# Mutations in a nanobody modelled against a Leptospira weilii immunity protein

The nanobody covers a surface on the Immunity protein 35 domain-containing protein of Leptospira weilii that comprises an exposed strand, the helical faces on either side of it and neighboring loops. All structures and outcomes here come from computation, and none has been checked by experiment.

Target sequence: MDLIAATEVAKQFIARQNTHDLALNGIPLEHGHVFSFNYNSAKYLSTNKFSDMLVGHGPCLIDKSTEEVIEYGSAFSVEHAVQDYCLKMGYIKTNPT

Starting nanobody: DVQLVESGGGLVQPGGSLRLSCAASGDTFRIKVTGWYRQAPGKQRELVATITSDGETDYADSVKGRFTISRDNAKNTVYLQMNSLRPEDTAVYYCNANAQRSRLWFDPYWGQGTLVTVSS

Structure prediction before any mutation:
């Protein structure tokens, strides 16, 4: 899966969310086996006002091989989400004992 | 595409003033909001002030009453007037603009930054 395909997956994901006017914030970023993408309310992206910000969501990943979106909670950074997902999927190894 | 160029940084004594400029060029019609951010050494980048395309402004609490954001439409330039400067205002100041690419897609643009040092 390339960046063009990842962008279309991200656009479809935010369009499928119910009742919110969401928009992508920039292009997806590549992290080896996954992409990450950012989004918020279109209002926030046009005003930068804290009161317009959508909160409570975490990093979103796209698996390059399955083409699925994986949502993480707000407690995860993008880095931690990528590491956690790639370990769970066996794309990277845990350190041996 | 949008290009942002900051200027006006420098060394100033506490209590002094500076005016930063952010000149925008390219597809400036797409810009919905322009803002100033700052980053002190070892700290996270923080929002300082914003101005929307319709002229609405907002400020961080730490700069209210001291800093004023404004825009000159003829020059496509956003200004940050910084008065009563304090040593804690020392940072690299960045201009940012969010431009709408399509109904559900925005692009952020950043300048290279301008250093402001407030020191005796």
């Amino acid at each position: 899966m390339d960046l063009i395909a990842a962008t279309e997956v991200a656009k479809q994901f935010i369009a499928r969310q119910n009742t919110h006017d969401l928009a992508l914030n920039g292009i997806p970023l590549e992290h080896g086996h996954v992409f990450s993408f950012n989004y918020n309310s279109a209002k926030y992206l046009s005003t930068n006002k804290f009161s317009d910000m959508l909160v409570g969501h975490g990093p979103c990943l796209i698996d390059k091989s399955t083409e699925e979106v994986i949502e993480y909670g707000s407690a995860f950074s993008v880095e931690h989400a990528v590491q956690d997902y790639c370990l769970k999927m066996g794309y990277i190894k845990t350190n041996p004992t | 595409d949008v290009q942002l160029v900051e200027s006006g940084g420098g060394l100033v004594q506490p209590g002094g003033s500076l005016r930063l400029s952010c000149a925008a060029s390219g597809d400036t019609f797409r810009i919905k909001v322009t803002g100033w951010y700052r980053q002190a050494p070892g700290k996270q980048r923080e929002l300082v002030a914003t101005i929307t395309s319709d002229g609405e402004t907002d400020y961080a609490d730490s700069v209210k009453g001291r800093f004023t954001i404004s825009r000159d439409n003829a020059k496509n330039t956003v200004y940050l007037q910084m008065n009563s400067l304090r040593p804690e205002d020392t940072a690299v100041y960045y201009c940012n603009a969010n431009a709408q690419r399509s109904r559900l897609w925005f692009d952020p643009y950043w300048g290279q930054g301008t250093l402001v040092t407030v020191s005796s």

Residues are numbered sequentially along each chain, not by an antibody scheme. Each mutant is built on and compared with the template, the best design so far.

At the outset, the backbone of nanobody Leu104 and Phe106, in CDR3, hydrogen-bonds to target Leu24, with Phe106 also bonding to target Gly26. The side chains of Trp105 and Phe106 reach the flanking helices. CDR1 and CDR2 cover target Ser46 through Lys49.

## 1. Lys32Tyr

Lys32Tyr is predicted to impair binding severely. In the template, this CDR1 lysine lies against target Ser46, in a helix. The mutant has no reliable placement on the target, which may mean that a rigid ring is a poor substitute for a flexible, charged chain here.

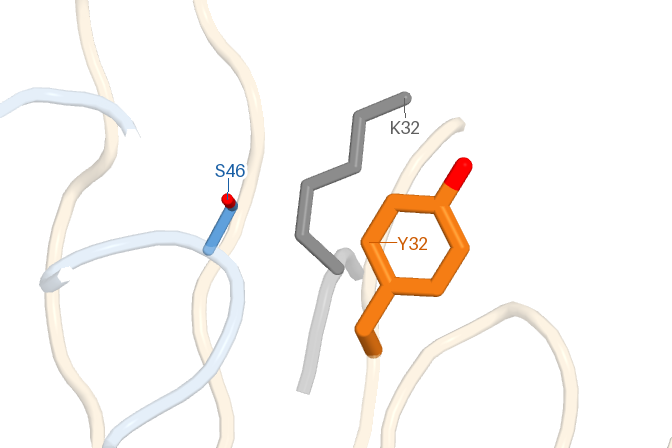
Lys32Tyr laid onto the template's pose near target Ser46, with the old side chain gray, the new one orange and target residues blue. In every panel, a dashed line is a polar contact in that particular model; only those that persist from model to model count as bonds in the text.

## 2. Asp58Met

The Asp58Met mutant is a much poorer predicted binder. Asp58, in CDR2, only grazes target Lys49, yet its replacement leaves the binding mode uncertain. Loss of negative charge near the lysine could contribute, but so slight a contact hardly explains the result.

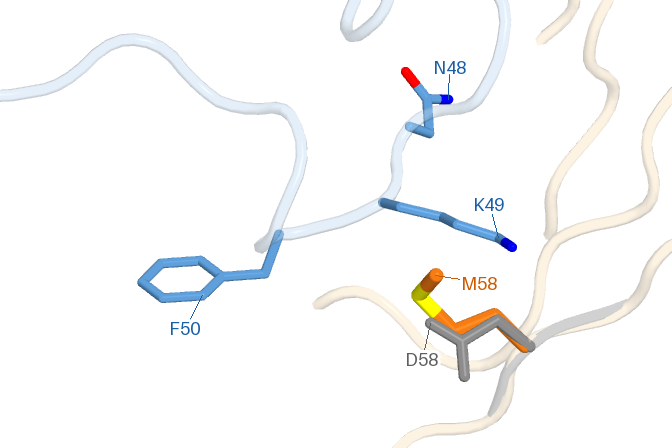
Asp58Met overlaid on the template's pose, with target Asn48, Lys49 and Phe50.

## 3. Glu56Met + Asn96Tyr + Asn98Gly

Glu56Met + Asn96Tyr + Asn98Gly is computed to be highly unfavorable. In the template, Glu56 forms a salt bridge with target Lys49, Asn96 brushes target Asn48, and Asn98 hydrogen-bonds to that asparagine and the target's Leu45 backbone. Methionine has no charge and glycine no side chain, so several polar links are removed together. No dependable complex emerges.

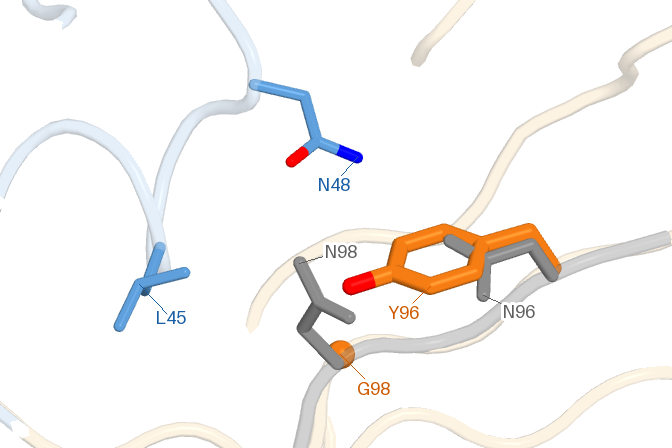
Asn96Tyr and Asn98Gly placed on the template's pose beside target Leu45 and Asn48.

## 4. Asn96Phe + Leu104Met + Phe106Asp

Asn96Phe + Leu104Met + Phe106Asp is expected to reduce affinity sharply, and the mutant's position is unresolved. The template's Phe106 rests on target Ala23, Ala42, Leu45 and Ser46. A carboxylate on this largely nonpolar patch is a plausible cause, although the accompanying changes near target Asn48 and Leu24 may also matter.

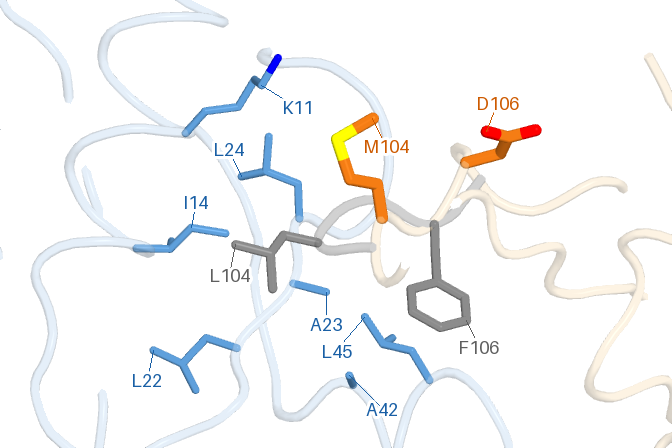
Phe106Asp and Leu104Met on the template's pose, with target residues including Ala23, Leu24, Ala42 and Leu45.

## 5. Arg103Glu + Trp105Leu + Pro108Asn

Arg103Glu + Trp105Leu + Pro108Asn is predicted to improve binding and becomes the template. Trp105 lay against target Thr7, Lys11 and Leu24 and hydrogen-bonded to the Gly26 backbone. Leucine gives up that bond and Thr7, instead packing against target Lys11, Leu24, Gly26 and Ile27.

Nanobody Leu104 now reaches target Lys11 and Ile14, while Phe106 loses target Ser46. Glu103 just meets target Ala23, where arginine had no lasting contact, and Asn108 drops proline's faint contact with target Asn25 and Gly26. Nonpolar repacking of CDR3 may underlie the gain, but no single mutation can be credited.

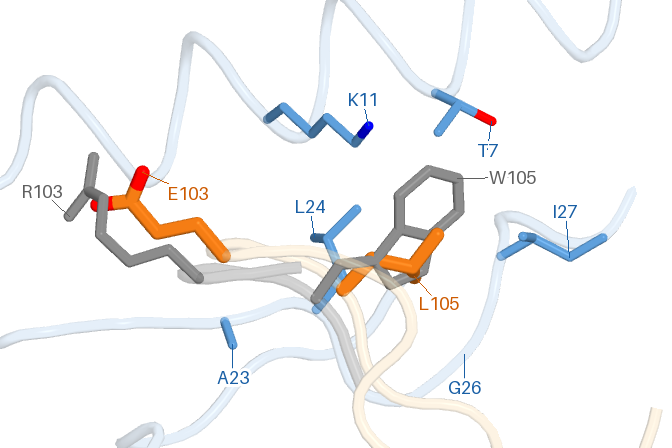
Trp105Leu and Arg103Glu with target Thr7, Lys11, Ala23, Leu24, Gly26 and Ile27.

## 6. Val33Ala

Val33Ala is predicted to destabilize the complex. Valine in CDR1 spans target Ser46, Thr47 and Asn48, whereas alanine reaches only Thr47. Nanobody Leu104 also loses target Ile14. New contacts from nanobody Thr50 to target Thr47 and Asn48, and from Asn108 to target Asn25, do not compensate, suggesting that valine's branched side chain usefully fills the space at this helix end.

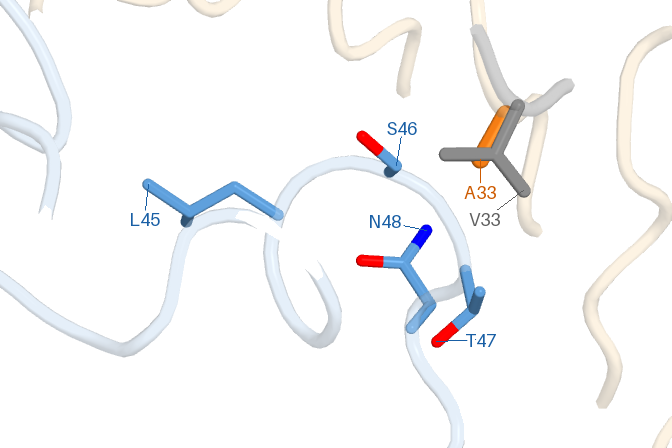
Val33Ala beside target Leu45, Ser46, Thr47 and Asn48.

## 7. Lys32Tyr + Leu105Phe + Phe106Ile

Lys32Tyr + Leu105Phe + Phe106Ile gives a far poorer predicted binder, with no well-defined docking. It reshapes the side chains on both sides of the target strand, those facing Ile27 and Leu45. Since Lys32Tyr was already unfavorable alone, the CDR3 mutations cannot be judged from this mutant.

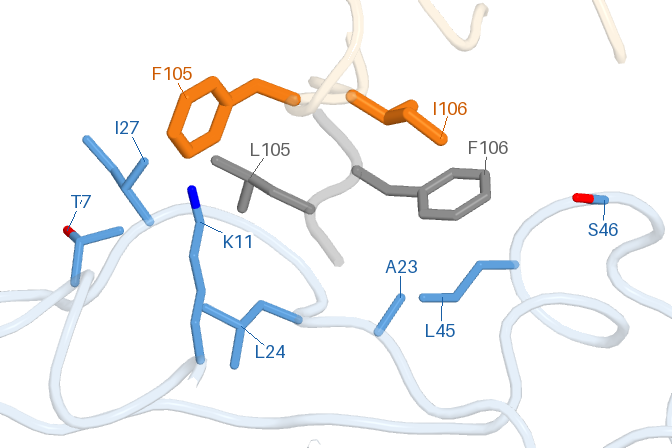
Phe106Ile and Leu105Phe superimposed on the template's pose, near target Lys11, Leu24, Ile27 and Leu45.

## 8. Thr52Ile + Arg101Ala + Leu104His

Thr52Ile + Arg101Ala + Leu104His is computed to be unfavorable. Ile52 keeps threonine's contact with target Thr47, and Ala101 loses a marginal one with target Ile27. His104 retains the main-chain bond to target Leu24 but trades packing on Lys11 and Ile14 for a hydrogen bond to the target's Leu22 backbone. Nanobody Ser102 gains a bond to target Lys11. These polar gains may be worth less than the lost packing.

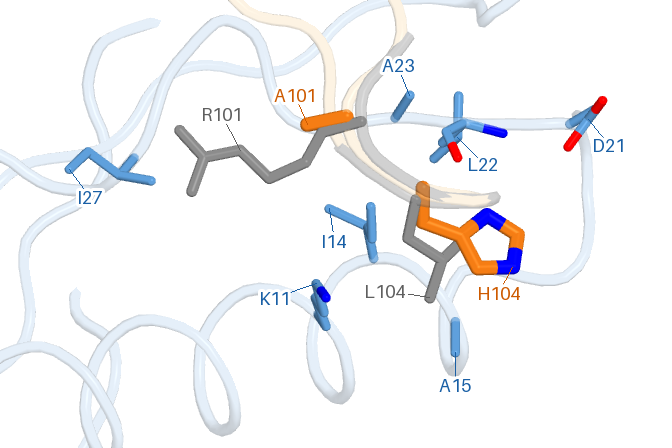
Leu104His and Arg101Ala with target residues including Lys11, Ile14, Leu22 and Ile27.

## 9. Val33Thr + Leu105Asp + Phe106Met

Val33Thr + Leu105Asp + Phe106Met is expected to reduce affinity greatly, and the model cannot place it with certainty. Aspartate brings charge to where leucine met target Leu24 and Ile27, methionine removes the ring from target Leu45, and threonine adds a hydroxyl near target Thr47. Weaker nonpolar packing is a reasonable guess.

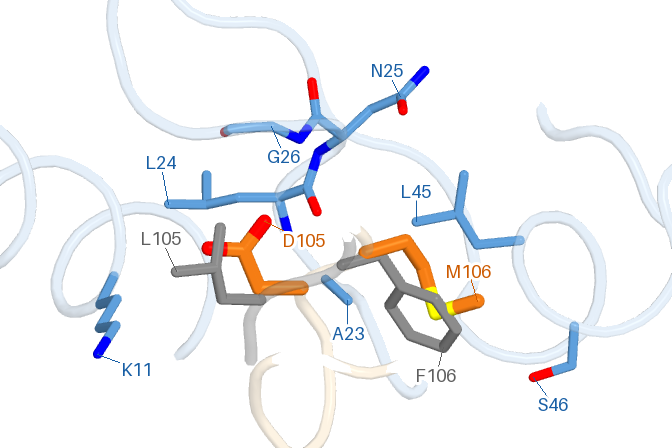
Phe106Met and Leu105Asp set on the template's pose, with target Lys11, Leu24, Gly26 and Leu45.

## 10. Arg101Trp + Leu104Arg + Leu105Trp

Arg101Trp + Leu104Arg + Leu105Trp is predicted to destabilize the complex markedly, leaving its geometry in doubt. Arginine replaces a leucine that lay on target Lys11 and Ile14, so charge repulsion is possible. Both tryptophans add bulk at positions near target Ile27, although the starting design accommodated Trp105.

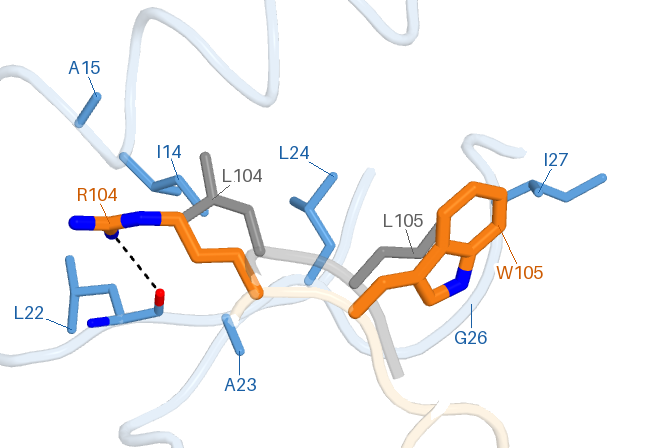
Leu104Arg and Leu105Trp with target residues including Ile14, Leu24, Gly26 and Ile27.

## 11. Leu105Phe

Leu105Phe alone is predicted to impair binding severely. Leucine fits against target Lys11, Leu24, Gly26 and Ile27, whereas phenylalanine yields no trustworthy arrangement. Size cannot be the whole reason, given the original tryptophan. Phenylalanine may lack both leucine's shape and the ring NH with which tryptophan can bond to the target backbone.

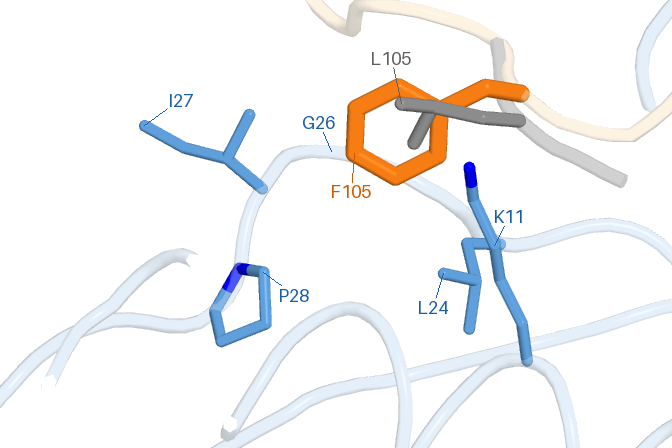
Leu105Phe with target Lys11, Leu24, Gly26, Ile27 and Pro28.

## 12. Asp58Phe + Ser102Ala + Phe106Leu

Asp58Phe + Ser102Ala + Phe106Leu is computed to be strongly unfavorable, with no settled binding mode. Asp58 and Ser102 only skim target Lys49 and Lys11, respectively. Leucine may cover the target's Ala23, Ala42 and Leu45 less fully than phenylalanine, but replacing Asp58 was previously enough for a large predicted loss.

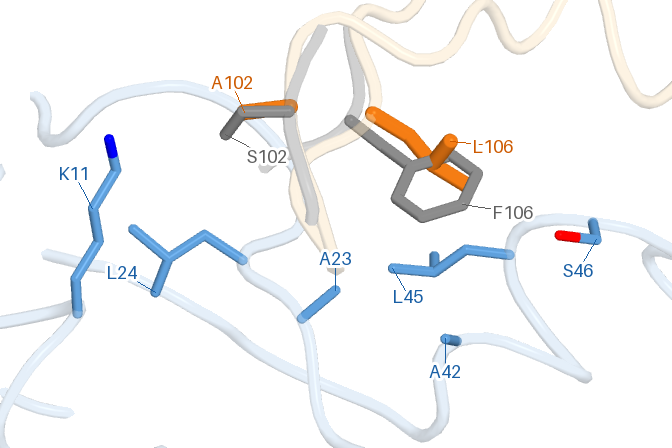
Phe106Leu and Ser102Ala overlaid on the template's pose, near target Lys11, Ala23, Ala42 and Leu45.

## 13. Asn96Asp + Leu104Ile + Phe106Trp

The Asn96Asp + Leu104Ile + Phe106Trp mutant is a much poorer predicted binder, and its contacts cannot be assigned reliably. Aspartate adds charge beside target Asn48, while the other mutations alter the residues whose backbones pair with target Leu24. Isoleucine's branching near the main chain or tryptophan's larger ring could disturb that pairing.

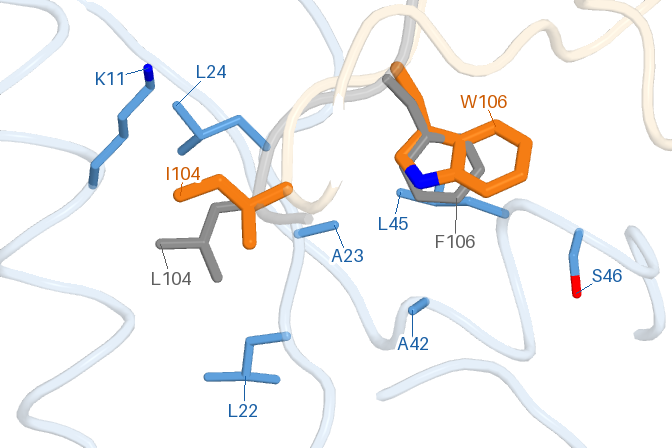
Phe106Trp and Leu104Ile with target residues including Lys11, Leu24, Ala42 and Leu45.

## 14. Glu56Tyr + Asp58Glu + Phe106Met

Glu56Tyr + Asp58Glu + Phe106Met is expected to reduce affinity substantially, and no convincing complex results. Position 58 stays acidic, but Tyr56 cannot keep the salt bridge to target Lys49, and Met106 offers no flat ring to target Ala42 and Leu45. Either loss could be responsible.

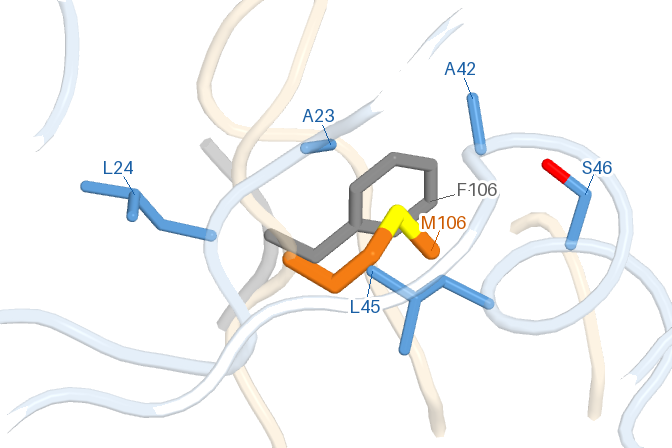
Phe106Met on the template's pose, with target Ala23, Leu24, Ala42, Leu45 and Ser46.

## 15. Arg101His + Ser102Tyr + Leu104Phe

Arg101His + Ser102Tyr + Leu104Phe is predicted to impair binding heavily, and its orientation is ambiguous. Rings replace two residues at the fringe of target Ile27 and Lys11, as well as the leucine on target Lys11 and Ile14. Together they might crowd CDR3, but the template's contacts do not identify a cause.

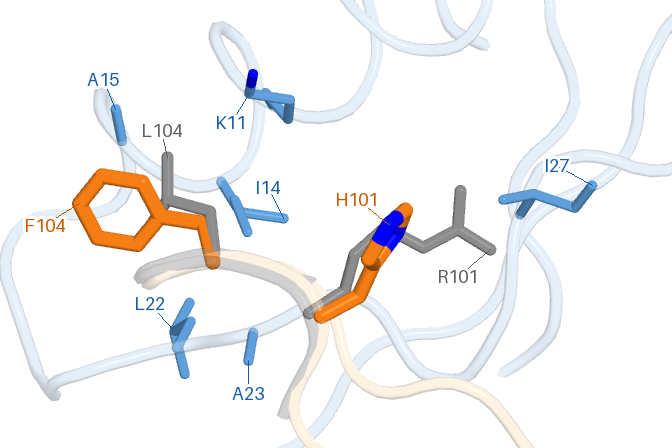
Leu104Phe and Arg101His with target residues including Lys11, Ile14 and Ile27.

## 16. Glu56Asp + Asn98Arg + Leu104Trp

Glu56Asp + Asn98Arg + Leu104Trp is predicted to stabilize the complex and is carried forward. The shorter Asp56 preserves the salt bridge to target Lys49. Arg98 keeps the hydrogen bond to the target's Leu45 backbone and also packs against that residue, though the bond to target Asn48 is not seen in this model.

Trp104 maintains the backbone pairing and exchanges target Ile14 for Thr7 and Leu24 while staying on Lys11, much the same surface that Trp105 originally covered. Nanobody Asn108 gains a bond to target Asn25. Broader packing by arginine and tryptophan plausibly helps, although their shares cannot be separated.

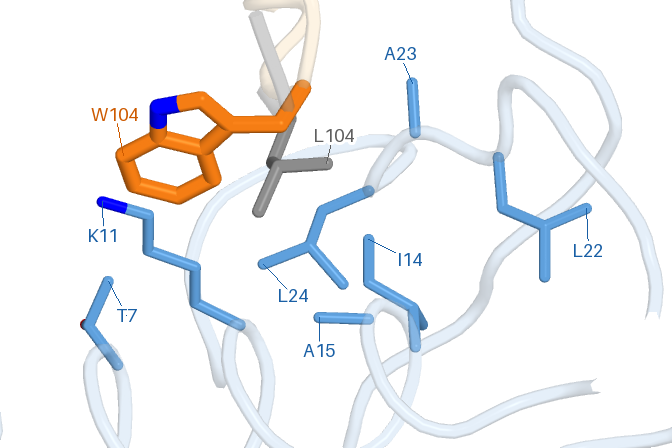
Leu104Trp with target residues including Thr7, Lys11, Ile14 and Leu24.

## 17. Asn108Pro

Asn108Pro is expected to enhance affinity and becomes the template. Restoring the original proline replaces a hydrogen bond to target Asn25 with packing against target Gly26. An exposed hydrogen bond often contributes little, while proline may both fit against the glycine and stiffen the end of CDR3.

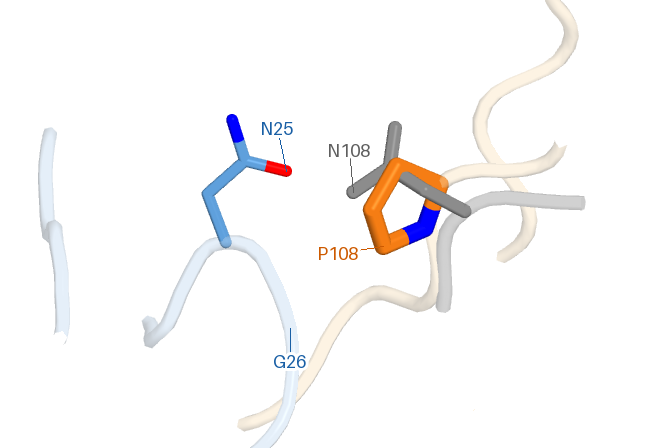
Asn108Pro beside target Asn25 and Gly26.

## 18. Asp56Ser + Arg98Ile + Phe106Trp

Asp56Ser + Arg98Ile + Phe106Trp is computed to be very unfavorable, with no credible placement. Serine removes the charge paired with target Lys49. Isoleucine cannot supply arginine's side-chain hydrogen bonds, which in this template reach both target Leu45 and Asn48, and tryptophan enlarges the ring on target Ala42 and Ser46. Any of these could contribute.

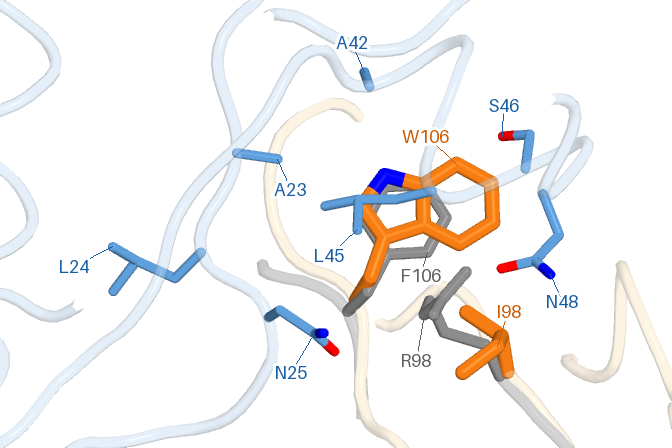
Phe106Trp and Arg98Ile laid onto the template's pose, near target Ala42, Leu45, Ser46 and Asn48.

## 19. Lys32Tyr

On the current template, Lys32Tyr again gives a far poorer predicted binder. This time tyrosine is modelled against target Ser46, just as lysine was, so the contacts do not explain the loss. The repeated result suggests that the CDR3 and CDR2 changes do not relieve the preference for lysine.

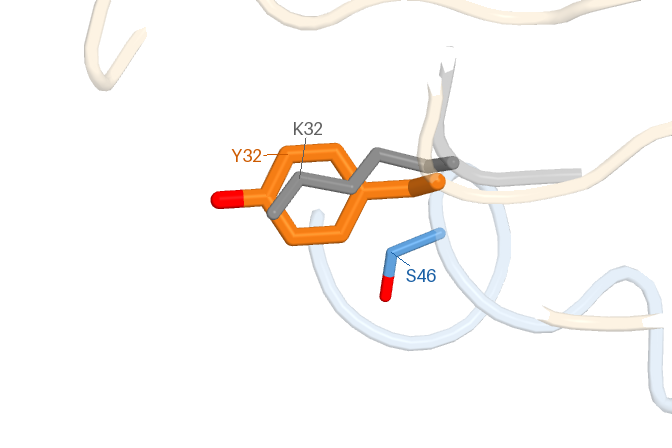
Lys32Tyr beside target Ser46.

## The resulting design

The best design is mutant 17, a far better predicted binder than the starting nanobody, with a confidently modelled interface. It carries Glu56Asp + Asn98Arg + Arg103Glu + Leu104Trp + Trp105Leu.

Final nanobody: DVQLVESGGGLVQPGGSLRLSCAASGDTFRIKVTGWYRQAPGKQRELVATITSDGDTDYADSVKGRFTISRDNAKNTVYLQMNSLRPEDTAVYYCNARAQRSEWLFDPYWGQGTLVTVSS

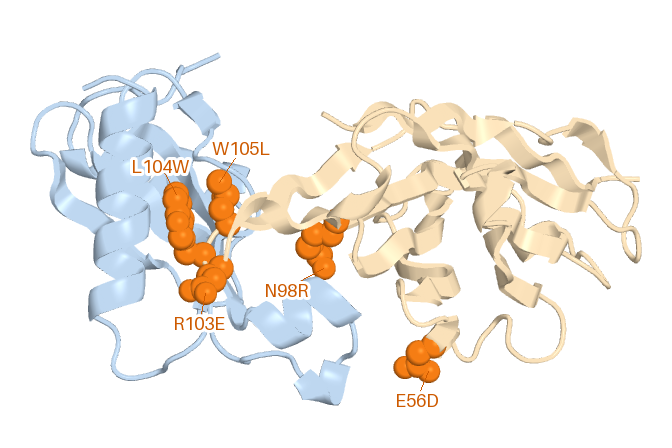
The whole final complex, with the target pale blue, the nanobody pale orange and side chains that differ from the start as orange spheres.

## What the target asks of a binder

The predictions favor a CDR3 that pairs its backbone with target Leu24 and Gly26 and packs on both sides of that strand. The preferred nanobody residues are Trp104 against target Thr7, Lys11 and Leu24; Leu105 against target Leu24, Gly26 and Ile27; and Phe106 against target Ala23, Ala42, Leu45 and Ser46. Every mutant replacing Phe106 fares far worse, though all carry other changes. Proline is favored over asparagine at position 108, against target Gly26.

Around target Leu45 through Lys49, the models favor a hydrogen-bond donor at nanobody position 98, arginine in the best design, and an acid at position 56 to pair with the lysine. Val33 covers the end of the target helix, supported by Lys32, Thr50 and Thr52.

The clearest changes to avoid, each computed to be unfavorable alone, are Lys32Tyr, Val33Ala, Asp58Met and Leu105Phe. Charged residues at nanobody positions 104 to 106 and uncharged ones at position 56 are also disfavored, although that evidence comes only from combined mutations.